Side-chain replacements in a minibinder against a DUF2513 domain-containing protein

Target, a DUF2513 domain-containing protein or one domain of it: MVTNQDCIRDILLLIESNTTPISPVLQFDTILDNLTYDKSTIVHHINLIYQNNLVDDVNYGDDTVLEVMQLSLKGYQYLDKIRDNTKWNKIKSSTSSFLNMSLPIAIEYILGKF

Starting minibinder, 71 residues: SPLELYRQIYDGSEEQMAEAAAAYIERGKRAKAAGEDVGHAVRNVEITVERRREKFPEVVEKALEELRALQ

Predicted starting complex, target first:
């Protein structure tokens, strides 16, 4: 499954807006209900987010995600660079290669590391 | 930290889960006393605790009773 950079951003935004210091957890069903991607797409992108240390933890069930924990420091740093819609659209329009990057490469491109 | 307590609740041994749930409830009591709305946090922990019912039914029932009392 190809990395969808918009899906990554949408998930990170949802985690940020739905977690607090005393409630650091977002239920997977809430993610499904608030995004337009299908379940397999969301699970794939949560796996990429976790593998790249953008969240503090993921609680998995048998074949799926149960809940996602709050953004890590790296997750906040990445989201801080891409949160603004104007900047996000500019990143996407200024280089077609960004949309084709794997998530690790996209993160290093945005944070200025290669 | 609340995150570490969540991890012990969903993946810990029976003793670790019981201790983590108790510690989380104490943090919720302090937050509620400080004027914070703990309802969302309590509901999230209830869902996580409920998943362990078949494995540790007595720990789950005690934790749920205490979480309901916090709301």
């Amino acid at each position: 499954m190809v990395t969808n950079q918009d899906c990554i951003r949408d998930i990170l935004l949802l985690i940020e807006s739905n977690t607090t210091p005393i409630s650091p957890v977002l239920q997977f069903d809430t993610i499904l209900d608030n995004l337009t991607y299908d379940k397999s797409t969301i699970v794939h992108h949560i796996n990429l987010i976790y593998q790249n240390n953008l969240v503090d933890d993921v609680n998995y069930g048998d074949d799926t995600v149960l809940e996602v924990m709050q953004l890590s420091l790296k997750g906040y740093q990445y989201l801080d660079k891409i949160r603004d819609n104007t900047k996000w659209n500019k990143i996407k329009s200024s280089t077609s290669s960004f949309l084709n990057m794997s998530l690790p490469i996209a993160i290093e491109y945005i944070l200025g590391k290669f | 930290s609340p995150l570490e307590l969540y991890r012990q609740i969903y993946d810990g041994s029976e003793e670790q889960m019981a201790e983590a749930a108790a510690a989380y409830i104490e943090r919720g009591k302090r937050a509620k006393a400080a004027g914070e709305d703990v309802g969302h946090a309590v509901r999230n922990v209830e869902i996580t605790v409920e998943r362990r019912r078949e494995k540790f039914p007595e720990v789950v029932e005690k934790a749920l009773e205490e979480l309901r009392a916090l709301q």

The site combined target loop residues I22, S23, P24, D56 and D57 with strand residues including V25, Q27, N59, L66, E67 and M69. Binder helix 1 lay against P24, M69 and the two aspartates, helix 2 reached I22, and helix 3 faced S23, Q27 and E67. All structures and outcomes were computed, so the verdicts reflect predicted interface quality rather than measured affinity.

Each step altered the working design, meaning the best variant so far, and replacements were carried forward only where stated. Replacements always refer to the binder, and their contact partners to the target.

Step 1. T48S gave a poorer predicted binder. In helix 3, T48 had hydrogen-bonded to and rested against target E67. Serine kept the hydroxyl, suggesting that threonine's methyl group helped with packing or orientation, although the variant could not be placed reliably on the target.

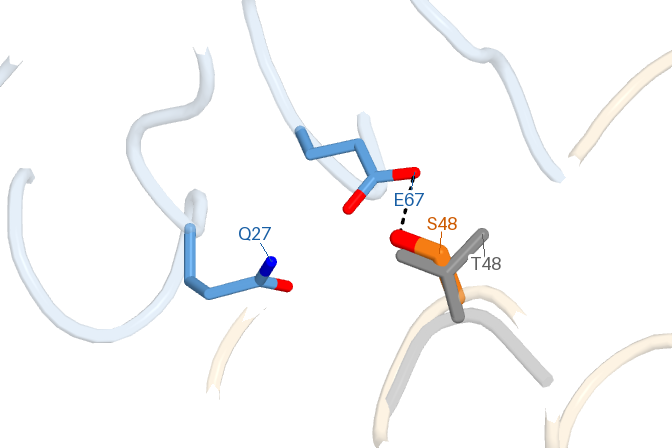
T48S beside target Q27 and E67, with the old side chain gray, the new one orange and target residues blue. The close-ups each come from a single predicted structure, whose polar contacts are dashed; the text goes by what most predictions agree on, which may be fewer bonds.

Step 2. L3I with I47E was predicted to be deleterious. Binder L3, in helix 1, had lain against target D56 and M69, and I47, in helix 3, against Q27. With no dependable model of the complex, either the altered branching or the added charge could have been responsible.

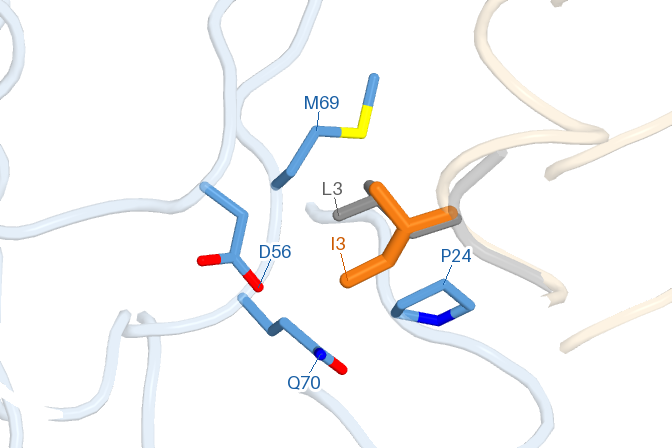
L3I overlaid on the working design's pose, near target P24, D56, M69 and Q70.

Step 3. I47E alone was a poorer predicted binder, so this replacement needed no help from L3I to do harm. Its binding mode was uncertain, but glutamate plausibly spoiled the packing against target Q27 and brought negative charge to a site that already held E67.

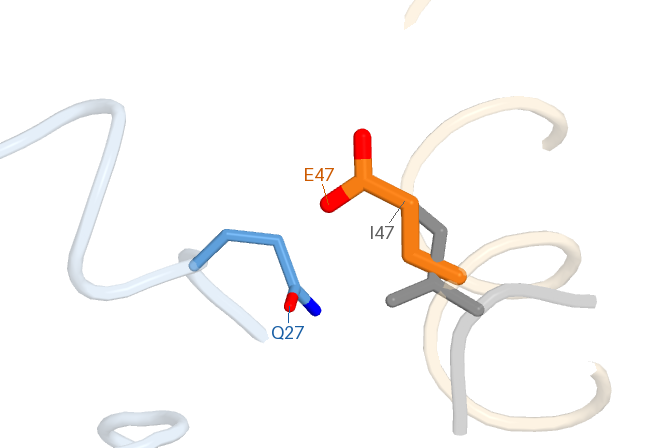
I47E beside target Q27.

Step 4. R51V was predicted to be deleterious. From helix 3, arginine had formed a salt bridge with target E67, hydrogen-bonded to Q27 and leaned on L66. Valine lacked the charge and hydrogen-bond donors for the polar contacts, a likely explanation, though its own placement was unresolved.

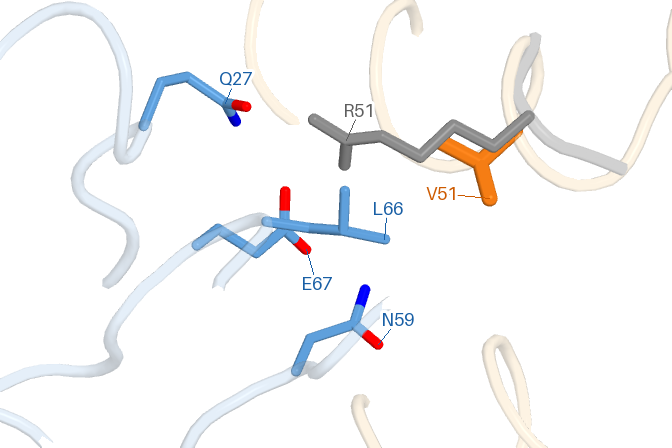
R51V overlaid on the working design's pose, among target Q27, N59, L66 and E67.

Step 5. Y6M and R7Y together made a far poorer predicted binder. In helix 1, Y6 had covered target P24 and V25, while R7 had paired with the charge of D57 and hydrogen-bonded to the D56 backbone. No reliable complex emerged, and the effects of losing the ring at position 6 and the charge at 7 could not be separated.

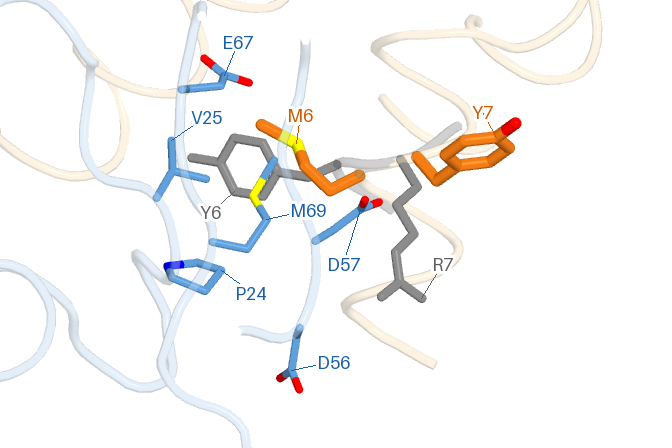
Y6M and R7Y overlaid on the working design's pose, near target P24, V25, D56 and D57.

Step 6. R7H was predicted to be deleterious. Histidine, shorter than arginine and mostly uncharged, probably could not sustain the salt bridge to target D57 or reach the D56 backbone. The model was too uncertain to confirm this.

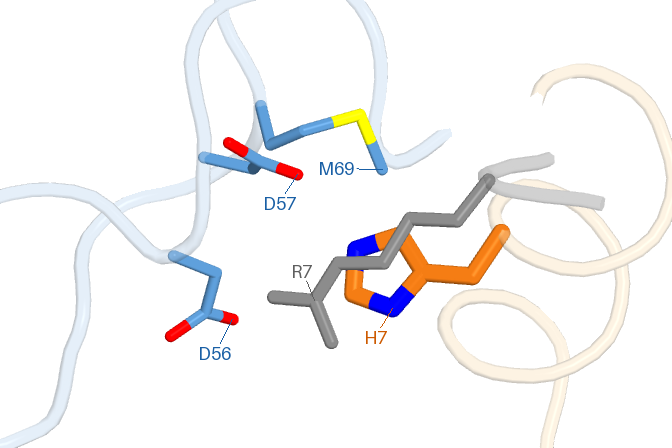
R7H with target D56, D57 and M69.

Step 7. D11R produced a far better predicted binder and entered the working design. Binder D11, in helix 1, had made no lasting target contact, whereas arginine formed a salt bridge with D57 and a hydrogen bond to the V58 backbone. Binder N44 also gained a hydrogen bond to Q27. Reversing the charge likely suited this acidic loop, while the longer side chain supplied reach.

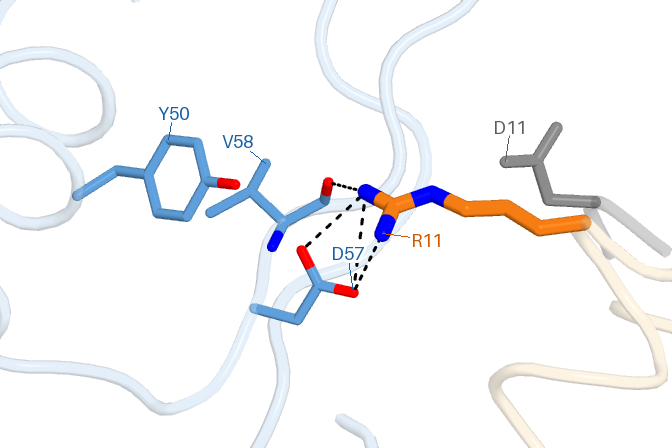
D11R with target Y50, D57 and V58.

Step 8. K29R was predicted to be neutral and was not retained. Neither residue at this helix 2 position engaged the target consistently. Binder L3 picked up contact with P24, without evident benefit.

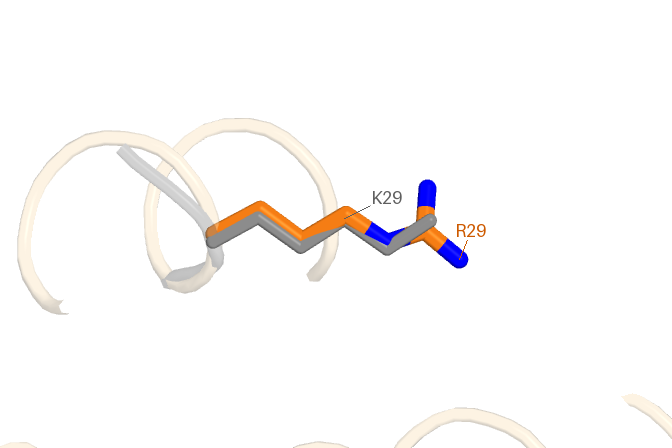
K29R, with no target residue close enough to draw.

Step 9. Y10S was predicted to be beneficial and was carried forward. In helix 1, tyrosine had hydrogen-bonded to target D57 and lain against N59 and M69, while serine only grazed N59 and E67. These local losses did not explain the gain. However, binder L3 now packed against P24 and R7 against D57, so removing the ring may have let the helix settle more favorably.

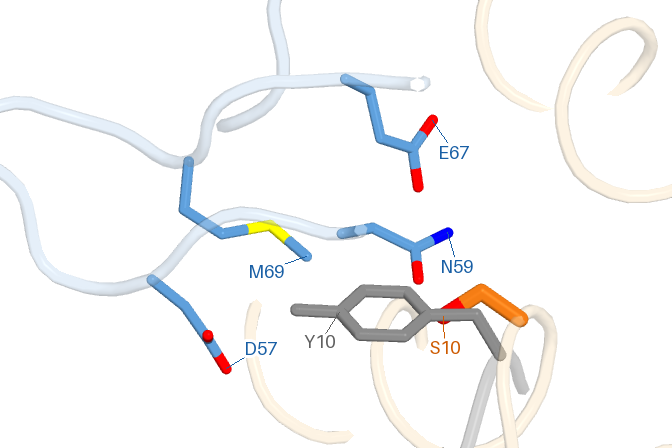
Y10S among target D57, N59, E67 and M69.

Step 10. R11S with A41S yielded a far poorer predicted binder, with no trustworthy placement. Binder R11 had engaged target D57 and V58, whereas A41, in helix 3, had only brushed I22 and S23. Losing the arginine seemed the likelier cause, but the pair did not isolate it.

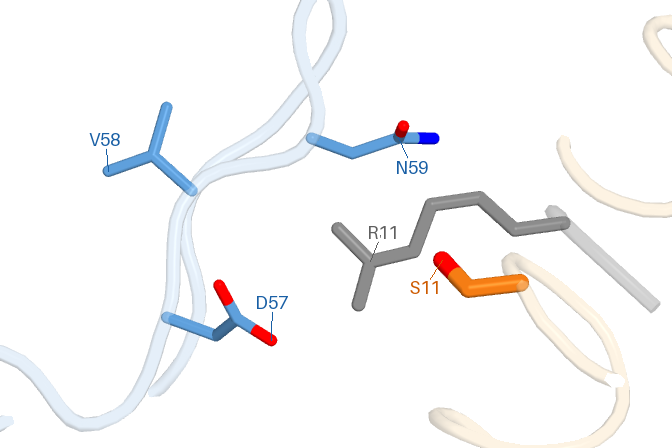
R11S beside target D57, V58 and N59.

Step 11. L3H and N44F were predicted to be strongly deleterious together. Binder L3 had contacted target P24, D56 and M69, and N44, in helix 3, had hydrogen-bonded to S23, Q27 and the V25 backbone. Phenylalanine could not supply those bonds, and histidine made a packing position more polar. Either could have mattered, as the bound arrangement was unresolved.

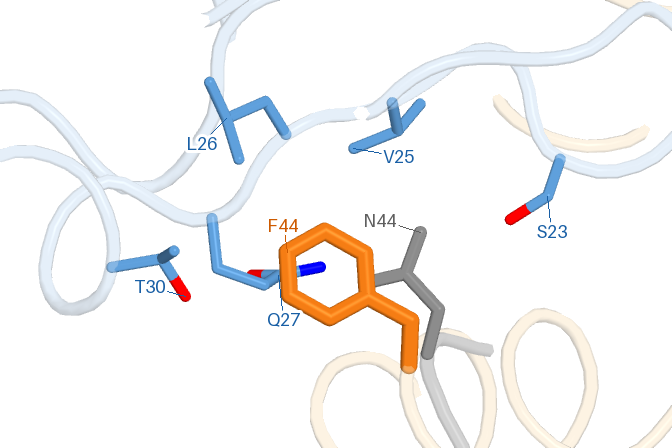
N44F overlaid on the working design's pose, near target S23, V25 and Q27.

Step 12. R51L gave a far poorer predicted binder that could not be positioned with confidence. Leucine offered more bulk than valine had, but still none of arginine's polar links to target Q27, E67 and the L66 backbone. Nonpolar packing alone appeared insufficient here.

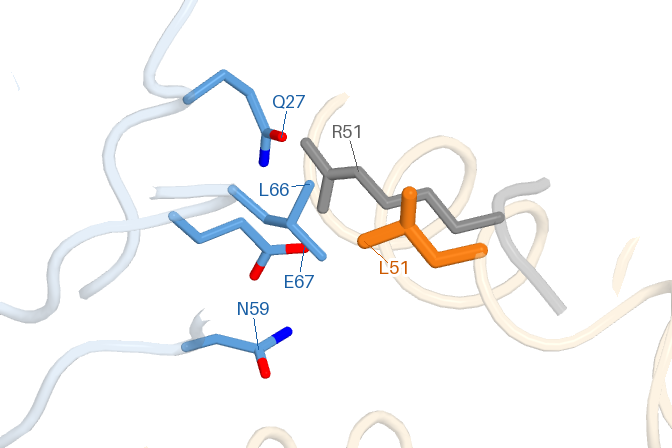
R51L among target Q27, N59, L66 and E67.

Step 13. Combining A31M with T48K was predicted to be strongly deleterious. Binder A31, in helix 2, had scarcely reached target I22, while T48 had hydrogen-bonded to Q27 and E67. Lysine may have been too long for this spot despite its complementary charge, but the complex was uncertain and methionine could also have contributed.

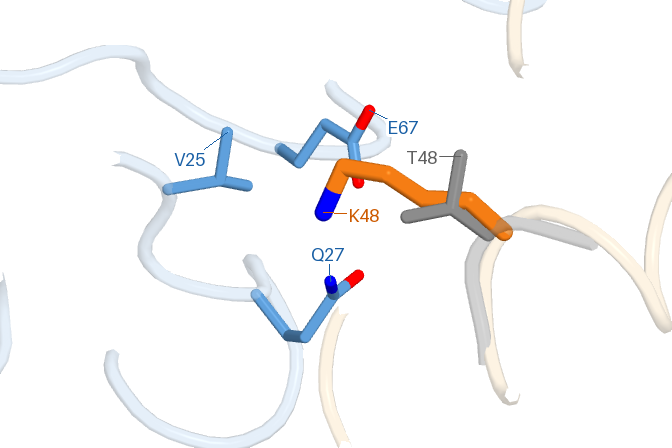
T48K overlaid on the working design's pose, near target V25, Q27 and E67.

Step 14. R7V was a far poorer predicted binder. Valine only skimmed target D57, giving up the salt bridge and the hydrogen bond to the D56 backbone, and binder T48 lost its bond to Q27. Together with R7H, this pointed to a need for length and positive charge at position 7.

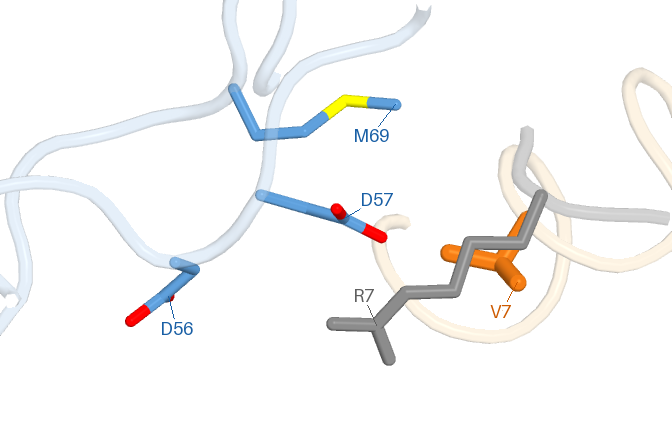
R7V with target D56, D57 and M69.

Step 15. Y6L with R7Y was predicted to be strongly deleterious and gave no dependable complex. As in step 5, the binder lost both the ring over target P24 and V25 and an arginine facing D57. Leucine did not rescue the combination, though its own effect remained unknown.

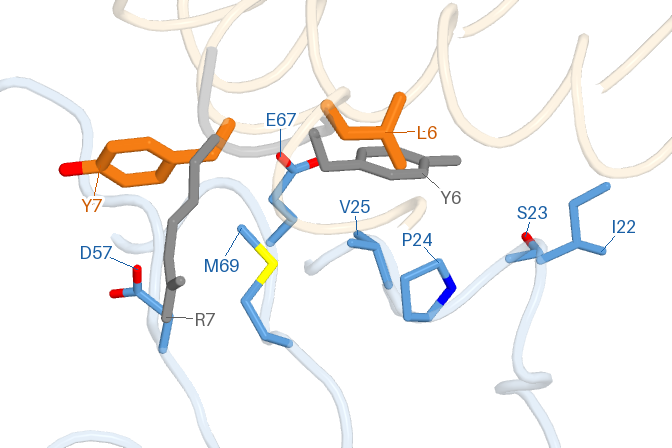
Y6L and R7Y overlaid on the working design's pose, near target P24, V25 and D57.

Step 16. Y6W with G28L made a better predicted binder, and both joined the working design. Tryptophan preserved the packing against target P24 and V25 and added a hydrogen bond to E67. In helix 2, leucine rested on I22, which glycine had hardly reached. Both plausibly improved the fit around this nonpolar loop, and neither could be credited alone.

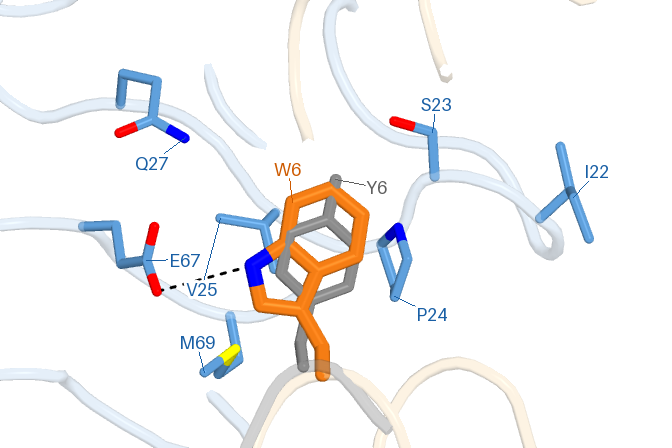
Y6W near target P24, V25 and E67.

Step 17. W6F with Y24A was predicted to be strongly deleterious. Phenylalanine still covered target P24 and V25 but could not bond to E67, and alanine removed helix 2's hydrogen bond to the I22 backbone. Binder P2, L3 and R11 also lost some packing, while S10, A41 and N44 gained contacts. The rearrangement apparently failed to compensate, with each replacement's share unknown.

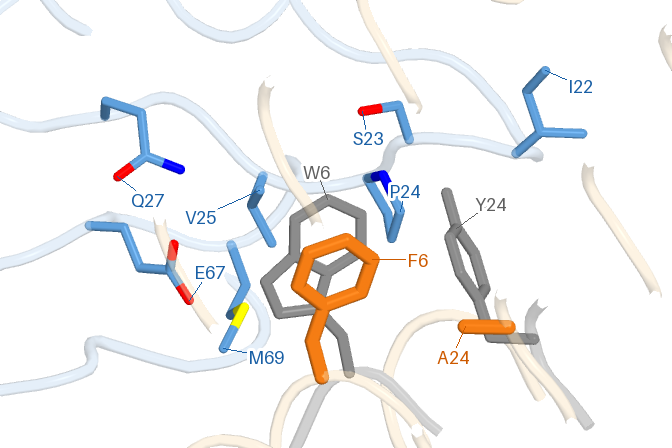
W6F and Y24A near target I22, P24, V25 and E67.

Step 18. A41L was predicted to be neutral, and alanine stayed. Leucine turned a glancing contact with target I22 into proper packing. That may have added little because binder L28 already covered I22.

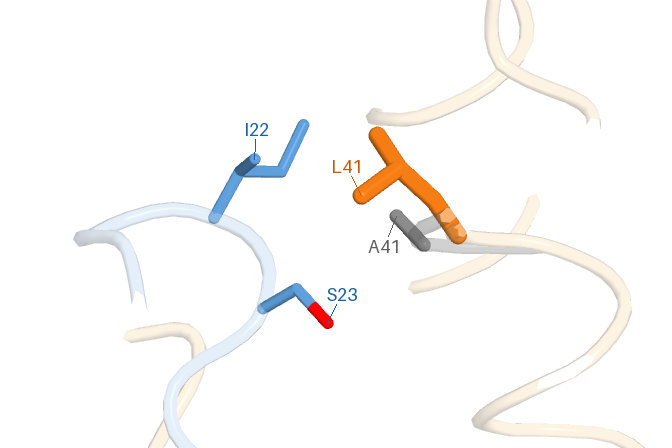
A41L beside target I22 and S23.

Step 19. R11K with R51I resulted in a far poorer predicted binder. Lysine preserved the contacts with target D57, V58 and N59. Isoleucine lay against L66 and E67 without arginine's salt bridge or hydrogen bonds, and binder W6 lost its bond to E67. This implicated position 51, consistent with steps 4 and 12, although lysine was not tested alone.

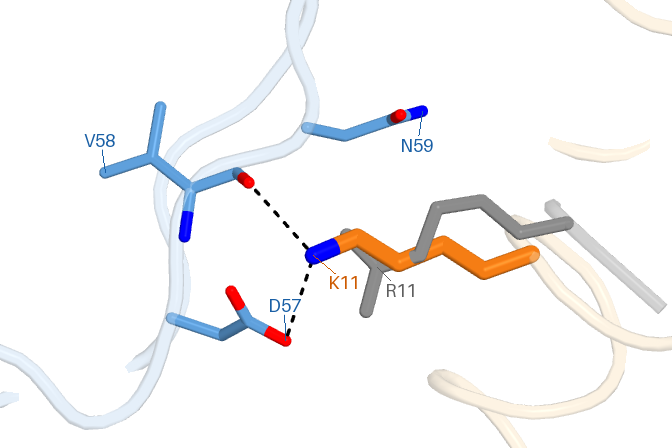
R11K beside target D57, V58 and N59.

The best design overall came from step 16 and carried Y6W, Y10S, D11R and G28L. It was a far better predicted binder than the start, with a confidently modelled interface.

Final sequence: SPLELWRQISRGSEEQMAEAAAAYIERLKRAKAAGEDVGHAVRNVEITVERRREKFPEVVEKALEELRALQ

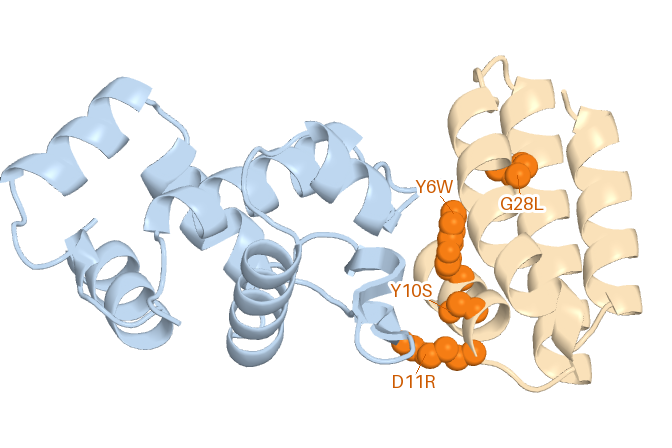
The final complex, with the target pale blue, the binder pale orange and side chains that differ from the start as orange spheres.

The predictions favored long, positive side chains opposite the target's acidic residues: binder R7 and R11 at D57, and R51 at E67, each also hydrogen-bonding to nearby backbone. They favored compact polar residues at binder positions 44 and 48, with asparagine addressing S23, V25 and Q27, and threonine Q27 and E67. Around target I22 to V25, the preferred design used nonpolar P2, L3 and L28 alongside W6 and Y24, aromatics that could also donate hydrogen bonds, although much of that evidence came from paired replacements and P2 was never varied. Serine was preferred to tyrosine at position 10. The changes to avoid, as modelled, were shorter uncharged residues at 7 or 51, acidic residues at 11 or 47, and trimming T48 to serine.